The starting design is a small helical binder set against the enhancer of rudimentary homolog from Parachela.

Target sequence: MAHTILLLQTTANPASRTYCDYETEDECLEGICRIFELNLRKSMPGEGSITYDIRDLYDFIDRLEDISIMVSQEPKGSPLYLPRGKQFIKEAIYELLLRVRNKQ

Starting binder sequence: NKSYDELTDEEFRRRGLGSKPSPYQLDIAELLSRLKSPSRRRRAIEALVGARSAAEYRAALEEARAAARQPQ

Computed backbone of the complex, before any changes:
């Protein structure tokens, strides 16, 4: 299990900086998907169901001022945490969604 | 592949790696790797995330780095 920290800055204003702790990388990636979905719902107020494809998620990630995940490599590795940026996150979410679909 | 520290900014941009991590994210990754105590990590992260001026940010970073230099 890899403890994972999400660092997010949605706009150029430093006041938009937030962080979240997750117990696993998958939980962190799922959290990013939920943030995207909440943002999408806000941009489409009054809509019942919302559909999107993965390109919409990738565009959302690209529009963020900053995003990274810091995956714990305890007890190994130096440094113990490495930032993983937008490209890593996009690829990891794609693979997560494939795993979820294949189990359903 | 070269490590992140071994690339120039132009090489990093030209390789299509997407945006490189911000200096803010690199500072936090450094502190997470150097601070062993969960409470020291959380305090450092909260101080940097909560800073609202360049001066506040630099002070928080210097304080966290000083804590990282202490025996743990």
């Amino acid at each position: 299990m890899a403890h994972t920290i999400l660092l997010l800055q949605t706009t150029a204003n430093p006041a938009s900086r937030t962080y979240c702790d997750y117990e696993t990388e998958d939980e962190c990636l799922e959290g990013i998907c939920r943030i995207f979905e909440l943002n999408l719902r806000k941009s489409m107020p009054g809509e019942g169901s919302i559909t999107y494809d993965i390109r919409d998620l990738y565009d959302f990630i690209d529009r963020l001022e900053d995003i990274s995940i810091m995956v714990s490599q305890e007890p190994k590795g130096s440094p113990l945490y490495l930032p993983r940026g937008k490209q890593f996150i996009k690829e990891a979410i794609y693979e997560l969604l494939l795993r979820v679909r294949n189990k359903q | 592949n070269k490590s992140y520290d071994e690339l120039t900014d132009e090489e990093f941009r030209r390789r299509g790696l997407g945006s490189k991590p911000s200096p803010y994210q690199l500072d936090i990754a450094e502190l997470l790797s150097r601070l062993k105590s969960p409470s020291r990590r959380r305090r450092a992260i909260e101080a940097l995330v909560g800073a609202r001026s360049a001066a506040e940010y630099r002070a928080a970073l210097e304080e966290a780095r000083a804590a990282a230099r202490q025996p743990q």

Every structure and every effect described here comes from prediction, not from experiment.

The binder lays its second and third helices across the target's strands. From the second, Ile28 and Leu32 cover a hydrophobic patch formed by target Ile5, Leu7, Met70 and Tyr81, while Ser22 and Ser33 hydrogen-bond to target Asp66 and the backbone of target Tyr81. From the third, Ile45, Glu46 and Val49 gather around target Tyr19. Each variant is made from the best design so far, its parent.

## Positions 19, 32 and 49

The first variant has alanine in place of Ser19, lysine in place of Leu32 and alanine in place of Val49. Ser19 has no settled contact, Leu32 rests on target Ile5, Met70 and Tyr81, and Val49 lies along target Arg17, Thr18 and Tyr19. The thing to know about this set is that it greatly weakens the predicted interaction.

No reliable pose emerges. Burying a charge and trimming a hydrophobic contact could both be costly, but their effects cannot be separated.

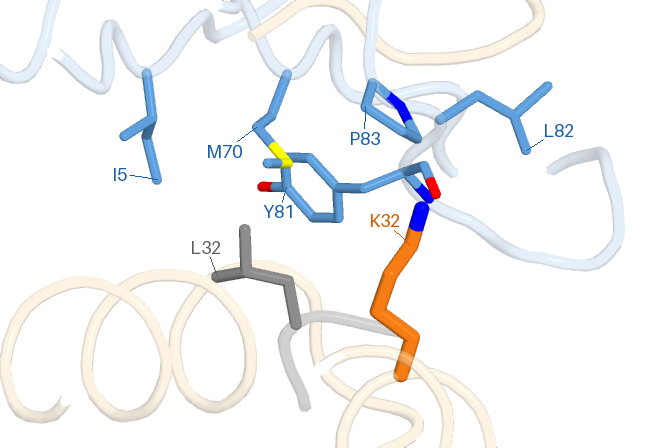
Lysine in place of Leu32, laid onto the parent's pose near target Ile5, Met70 and Tyr81, with the old side chain gray, the new one orange and target residues blue. In every panel, a dashed line is a polar contact in that particular model; a bond that most other predictions lack is treated as absent in the text.

## Position 21

Next comes phenylalanine in place of Pro21, which touches target Pro83 from the start of the second helix. Predicted affinity after this substitution stands above the parent's, and it is carried forward.

The ring reaches target Ser68, Pro83, Arg84 and Gly85. Binder Gln25 gains a hydrogen bond to target Ser68, though binder Ile28 leaves target Met70. The larger side chain probably covers surface that proline cannot reach.

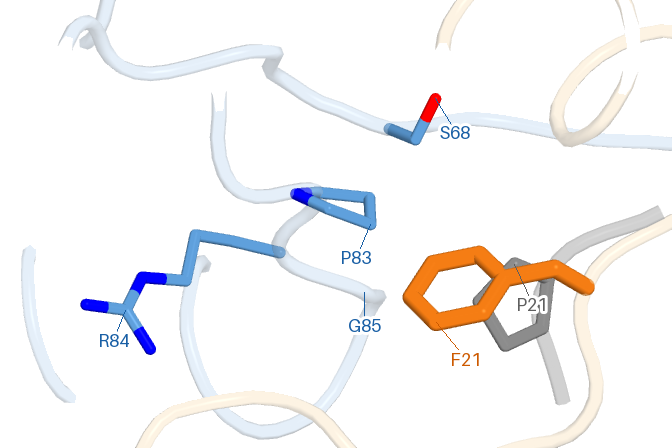
Phenylalanine in place of Pro21, with target Ser68, Pro83, Arg84 and Gly85.

## Position 29

This variant has phenylalanine in place of Ala29, whose methyl group now sits against target Met70. With it applied, predicted binding is reduced, and the parent stays.

The complex has no dependable arrangement. The helix presumably lies too close to the target here to accommodate a ring.

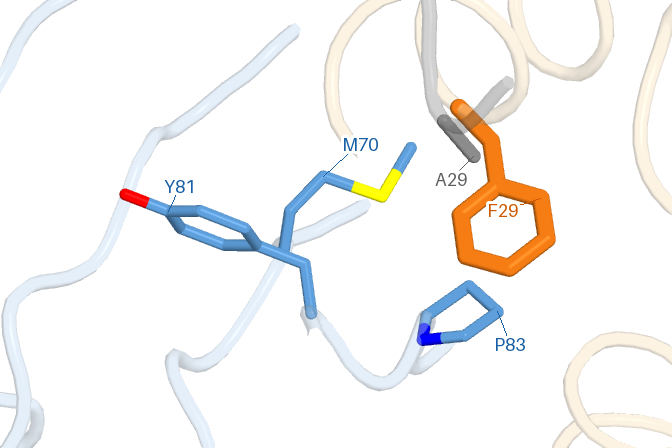
Phenylalanine in place of Ala29, with target Met70, Tyr81 and Pro83.

## Positions 26 and 27

Glutamate goes in place of both Leu26 and Asp27, second-helix residues without a persistent target contact. The binder bearing the pair is predicted to engage the target more tightly than the parent does, and it becomes the new parent.

Glu26 touches target Pro83, Glu27 remains free, and the pose shifts. Binder Phe21 leaves target Ser68, Pro83 and Arg84 for target Leu7, and the backbone at Phe21 and Ser22 now hydrogen-bonds to target Asp66. This reseating may explain the gain, with neither substitution individually credited.

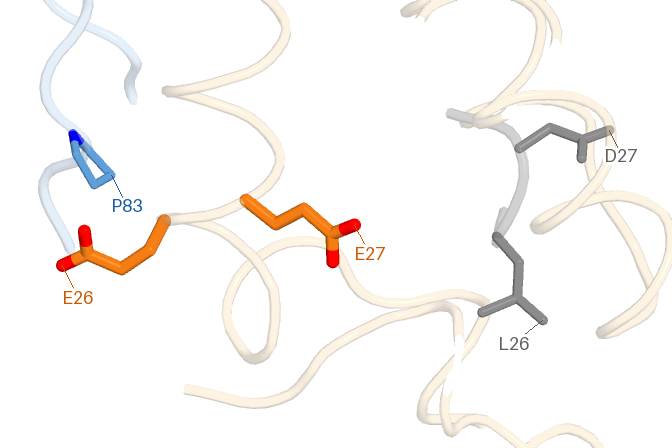
Glutamate in place of Leu26 and Asp27, near target Pro83, with the old binder laid onto the new pose.

## Positions 21, 33 and 52

Now we have valine in place of Phe21, glycine in place of Ser33 and asparagine in place of Arg52. Phe21 contacts target Leu7, Arg17 and Asp66. Ser33 touches target Leu80 and bonds to the backbone of target Tyr81, while Arg52 bonds to the backbone of target Pro14, close to the like charge of target Arg17. Here the combination sharply lowers predicted binding.

The binder finds no convincing placement. Each replacement is smaller than the original, so several anchors may be lost together.

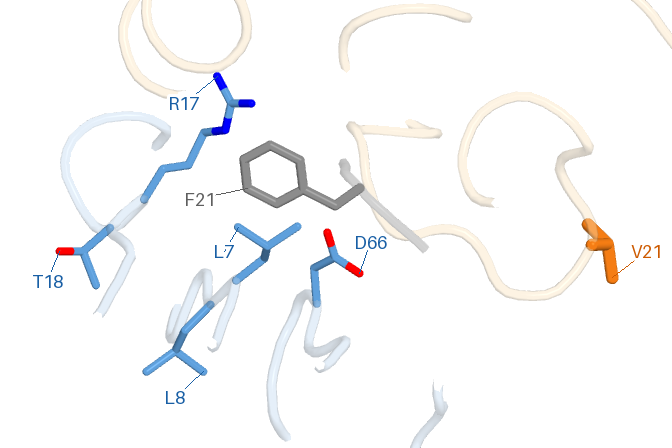
Valine in place of Phe21, laid onto the parent's pose near target Leu7, Arg17 and Asp66.

## Positions 22, 45 and 51

This variant carries histidine in place of Ser22, tyrosine in place of Ile45 and leucine in place of Ala51. Ser22 bonds to target Asp66, Ile45 nestles against target Ile5 and Tyr19, and the backbone of Ala51 bonds to target Arg17. What these substitutions produce is much weaker predicted binding.

The pose becomes uncertain. All three add bulk at close contacts, so crowding is plausible, though I cannot say where.

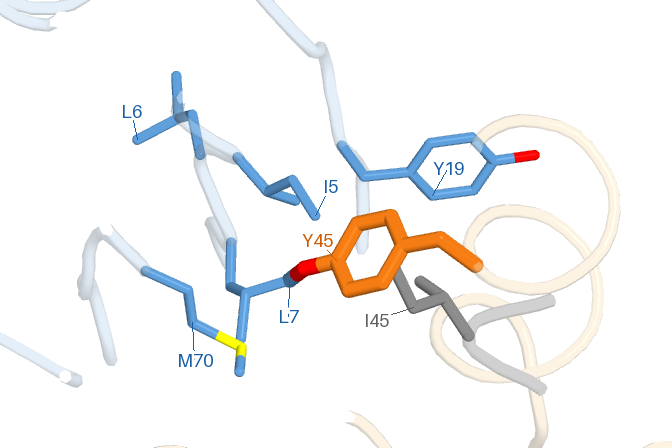
Tyrosine in place of Ile45, with target Ile5, Leu7, Tyr19 and Met70.

## Positions 25 and 49

Here we have glycine in place of Gln25 and isoleucine in place of Val49. Gln25 bonds to target Ser68 and touches target Pro83. Val49 lies along target Arg17 to Tyr19, with a backbone bond to that arginine. The pair weakens the predicted interaction and is dropped.

Ile49 keeps valine's contacts, but Gly25 only grazes target Met70 and Pro83, and binder Leu48 loses its backbone bond to target Arg17. Glycine is the likelier culprit, since it removes a hydrogen bond and favors helix poorly, but it is not tested alone.

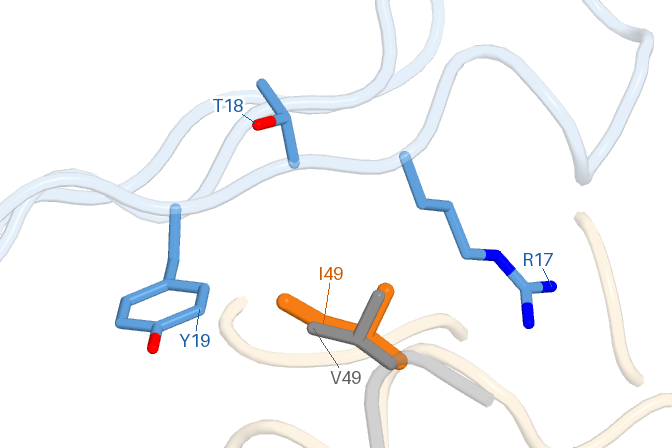
Isoleucine in place of Val49, with target Arg17, Thr18 and Tyr19.

## Position 49

With proline in place of Val49, the only change is at that third-helix contact with target Arg17, Thr18 and Tyr19. Predicted affinity stands far below the parent's.

No trustworthy pose remains. Proline lacks an amide hydrogen and probably distorts the helix end where the backbone meets target Arg17.

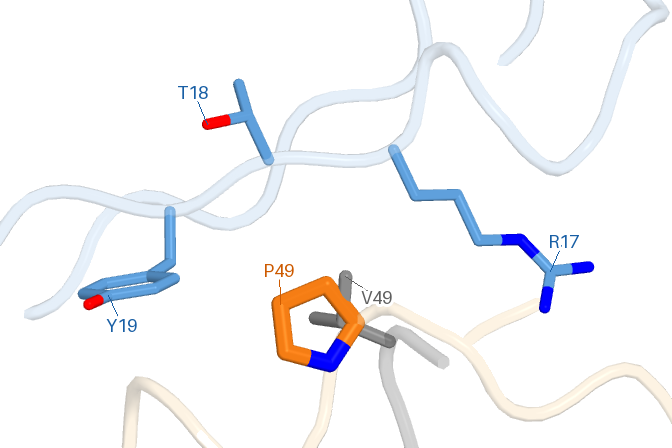
Proline in place of Val49, with target Arg17, Thr18 and Tyr19.

## Position 12

Tyrosine goes in place of Phe12, a first-helix residue with no regular target contact. With this applied, binding is expected to be enhanced, and the variant takes over as parent.

Tyr12 meets target Ala12, Asn13 and Pro14, hydrogen-bonding to the asparagine. The added hydroxyl likely gives the ring a polar foothold at the edge of the site.

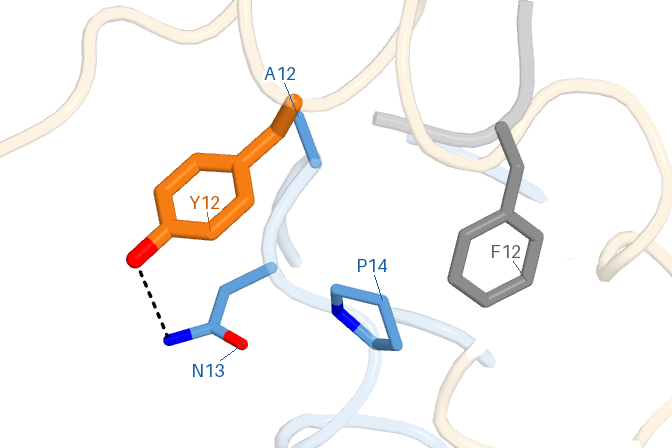
Tyrosine in place of Phe12, near target Ala12, Asn13 and Pro14, with the old binder laid onto the new pose.

## Position 29 again

This time it is glutamate in place of Ala29, which in the current pose is tucked against target Tyr81, Leu82 and Pro83. The binder bearing it is predicted to engage the target far less tightly than the parent does.

Its position on the target is unresolved. As with phenylalanine, size is the probable problem, compounded here by a charge in largely nonpolar surroundings.

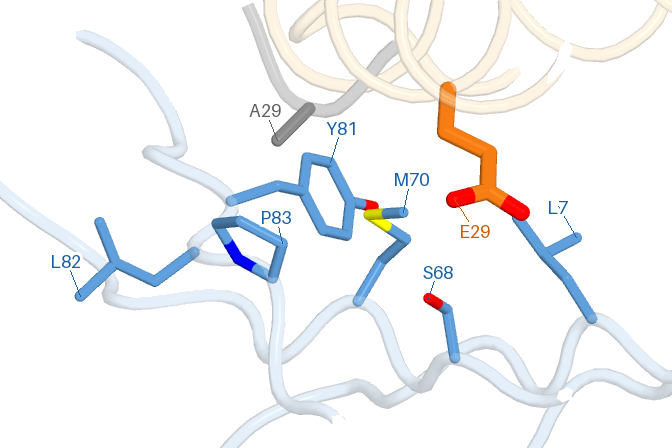
Glutamate in place of Ala29, laid onto the parent's pose near target Met70, Tyr81, Leu82 and Pro83.

## Positions 23, 38 and 56

The variant has isoleucine in place of Pro23, alanine in place of Pro38 and aspartate in place of Glu56, none of which holds a contact with the target. Here the set raises predicted binding, and all three are kept.

The new residues also stay off the target. Binder Lys20 trades packing against target Glu65 for a bond to its backbone, and binder Tyr57 reaches target Arg17, which loses its bonds to the backbone of binder Leu48 and Val49. Removing prolines may let the helices settle, but the contacts offer no clear explanation.

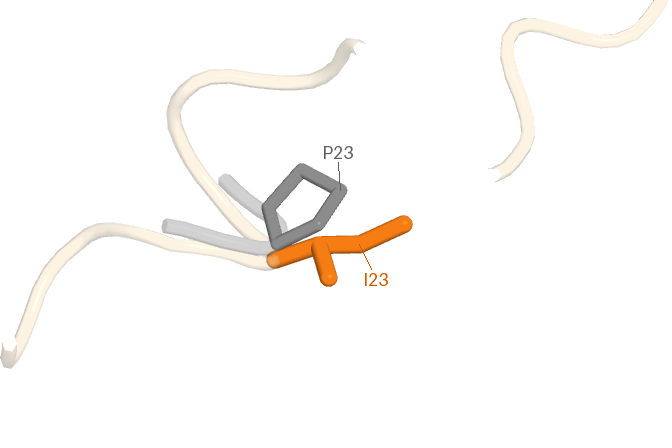
Isoleucine in place of Pro23, with no target residue close enough to be drawn.

## Positions 14 and 32

Next are leucine in place of Arg14, which has no stable target contact, and methionine in place of Leu32, which rests on target Met70 and Tyr81. What the pair produces is far weaker predicted binding.

There is no credible pose to inspect. The patch may need leucine's branched shape, or Arg14 may support the binder's own fold.

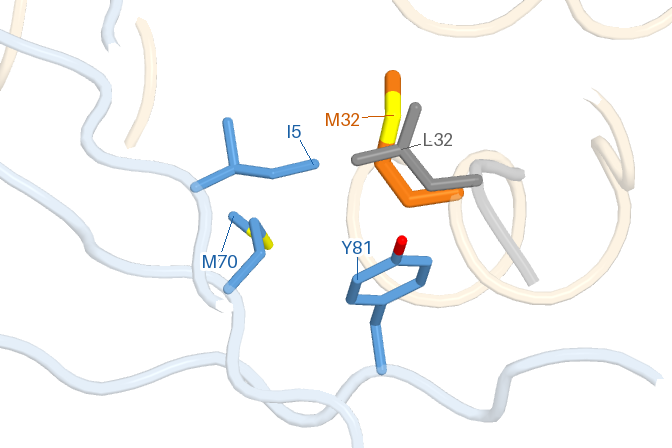
Methionine in place of Leu32, laid onto the parent's pose near target Ile5, Met70 and Tyr81.

## Positions 21, 41 and 52

This variant has proline in place of Phe21, tryptophan in place of Arg41 and lysine in place of Arg52. Phe21 contacts target Leu7, Leu8, Arg17 and Asp66, Arg41 leans on target Tyr81, and Arg52 meets target Pro14 and Ala15. Together the substitutions severely weaken the predicted interaction.

The binder no longer docks convincingly. Proline served in the starting pose, but could supply neither the ring's packing nor an amide hydrogen for target Asp66 in this one. The other two substitutions may also contribute.

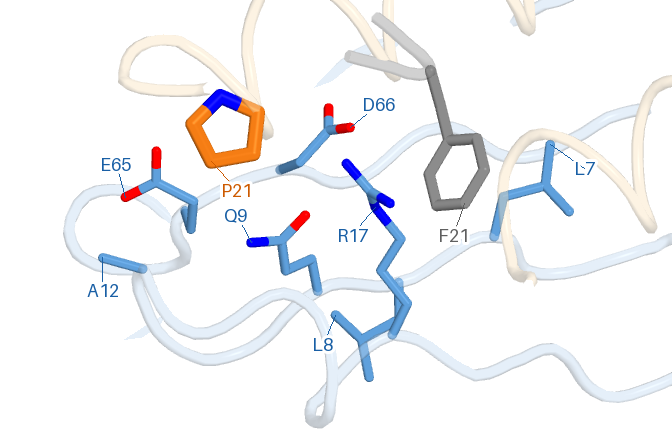
Proline in place of Phe21, laid onto the parent's pose near target Leu7, Leu8, Arg17 and Asp66.

## Positions 31, 50 and 57

We now have isoleucine in place of Leu31, glutamate in place of Gly50 and phenylalanine in place of Tyr57. Only Tyr57 touches the target, at Arg17. Predicted affinity stands about level with the parent's, and the parent is retained.

Phe57 keeps that contact and the other two make none, suggesting that the hydroxyl at 57 is dispensable.

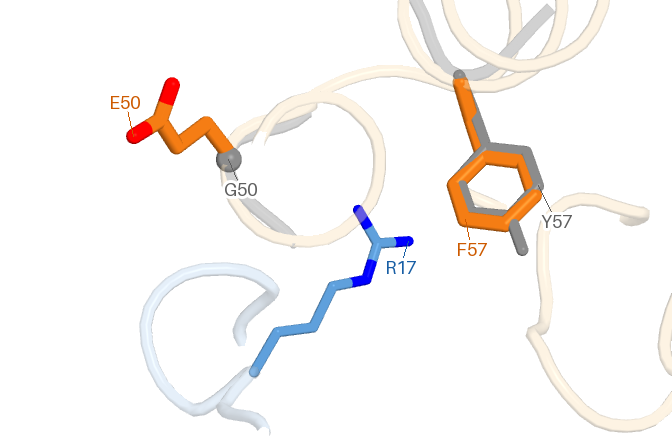
Phenylalanine in place of Tyr57 and glutamate in place of Gly50, with target Arg17.

## Position 25

Glutamate goes in place of Gln25, the partner of target Ser68 and Pro83. With this applied, predicted binding is essentially maintained, and the parent is unchanged.

Glu25 preserves both the hydrogen bond and the packing, presumably because it has the same reach and can also accept a bond from serine.

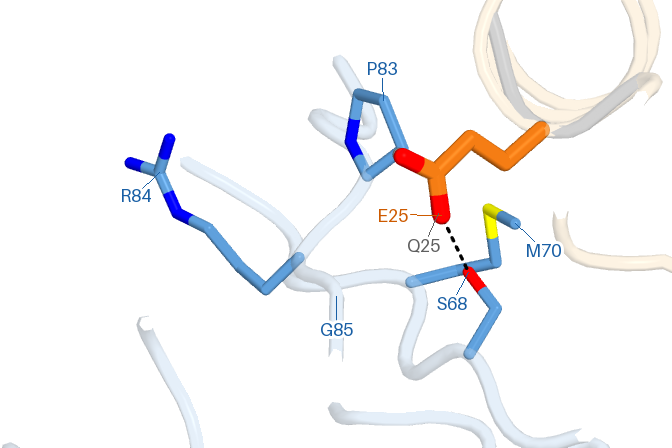
Glutamate in place of Gln25, with target Ser68, Met70 and Pro83.

## Positions 25 and 64

Glutamate in place of Gln25, against target Ser68 and Pro83, now comes with glycine in place of Ala64, a fourth-helix residue off the interface. This binder is predicted to engage the target less tightly than the parent does.

Glu25 holds its contacts. Binder Ile28 gains target Leu7, and backbone bonding to target Arg17 moves from binder Ala51 to Leu48 and Val49, while binder Arg52 loses its bond to target Pro14 and its contact with target Ala15. Since Glu25 alone is neutral, Gly64 is implicated, perhaps through loosening the fourth helix.

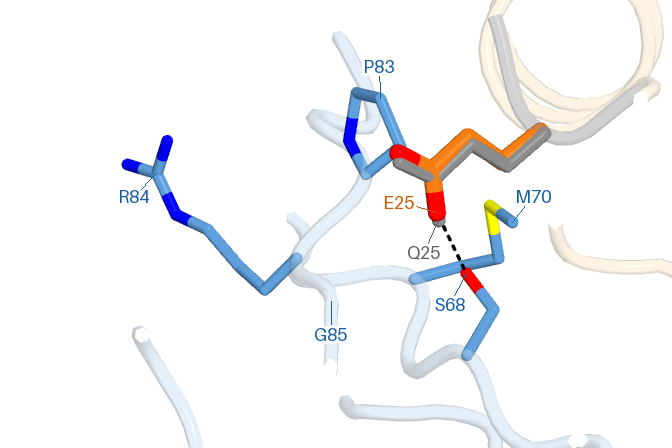
Glutamate in place of Gln25, with target Ser68, Pro83 and Arg84.

## Position 6

This variant has aspartate in place of Glu6, a loop residue with no lasting target contact. Here the substitution keeps predicted binding roughly steady and is not adopted.

Asp6 also stays clear of the target, as one might expect from a conservative change outside the interface.

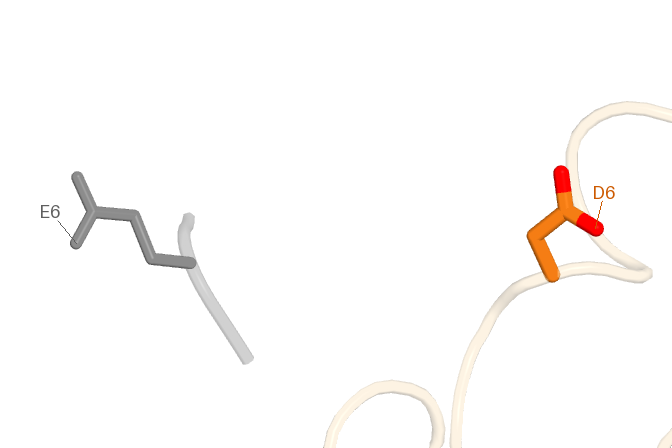
Aspartate in place of Glu6, with the old binder laid onto the new pose and no target residue close enough to be drawn.

## What the target asks of a binder

The best design carries Tyr12, Phe21, Ile23, Glu26, Glu27, Ala38 and Asp56. It has a confidently modelled interface and is predicted to bind far better than the start.

Final binder sequence: NKSYDELTDEEYRRRGLGSKFSIYQEEIAELLSRLKSASRRRRAIEALVGARSAADYRAALEEARAAARQPQ

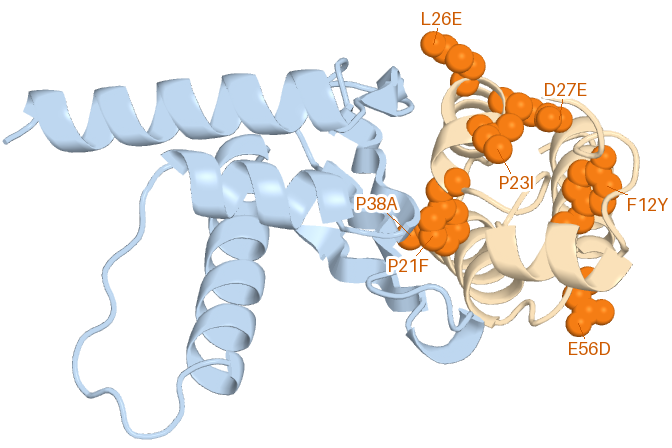
The whole final complex, with the target pale blue, the binder pale orange and side chains that differ from the start as orange spheres.

The predictions favor a closely seated second helix. It has an aromatic ring at 21 against target Leu7, Leu8 and Arg17, serine at 22 for target Asp66, and glutamine or glutamate at 25 for target Ser68. Position 29 does best as a small alanine, while Ile28 and Leu32 cover target Met70 and Ser33 bonds to the backbone of target Tyr81.

Alongside, the favored design sets the branched hydrophobic Ile45 and Val49, together with Glu46, against target Tyr19. Binder Lys20 forms a salt bridge with target Glu65, Arg52 reaches target Pro14, and a ring at 57 meets target Arg17. Tyrosine at 12 and the glutamates at 26 and 27 bring predicted gains, although their direct contacts are absent from the final interface.

The clearest things to avoid, on these predictions, are bulk or charge at 29 and proline at 49. Glycine within the helices also looks unfavorable, as does replacing Phe21, Leu32 or Arg52, though that evidence comes from combined substitutions.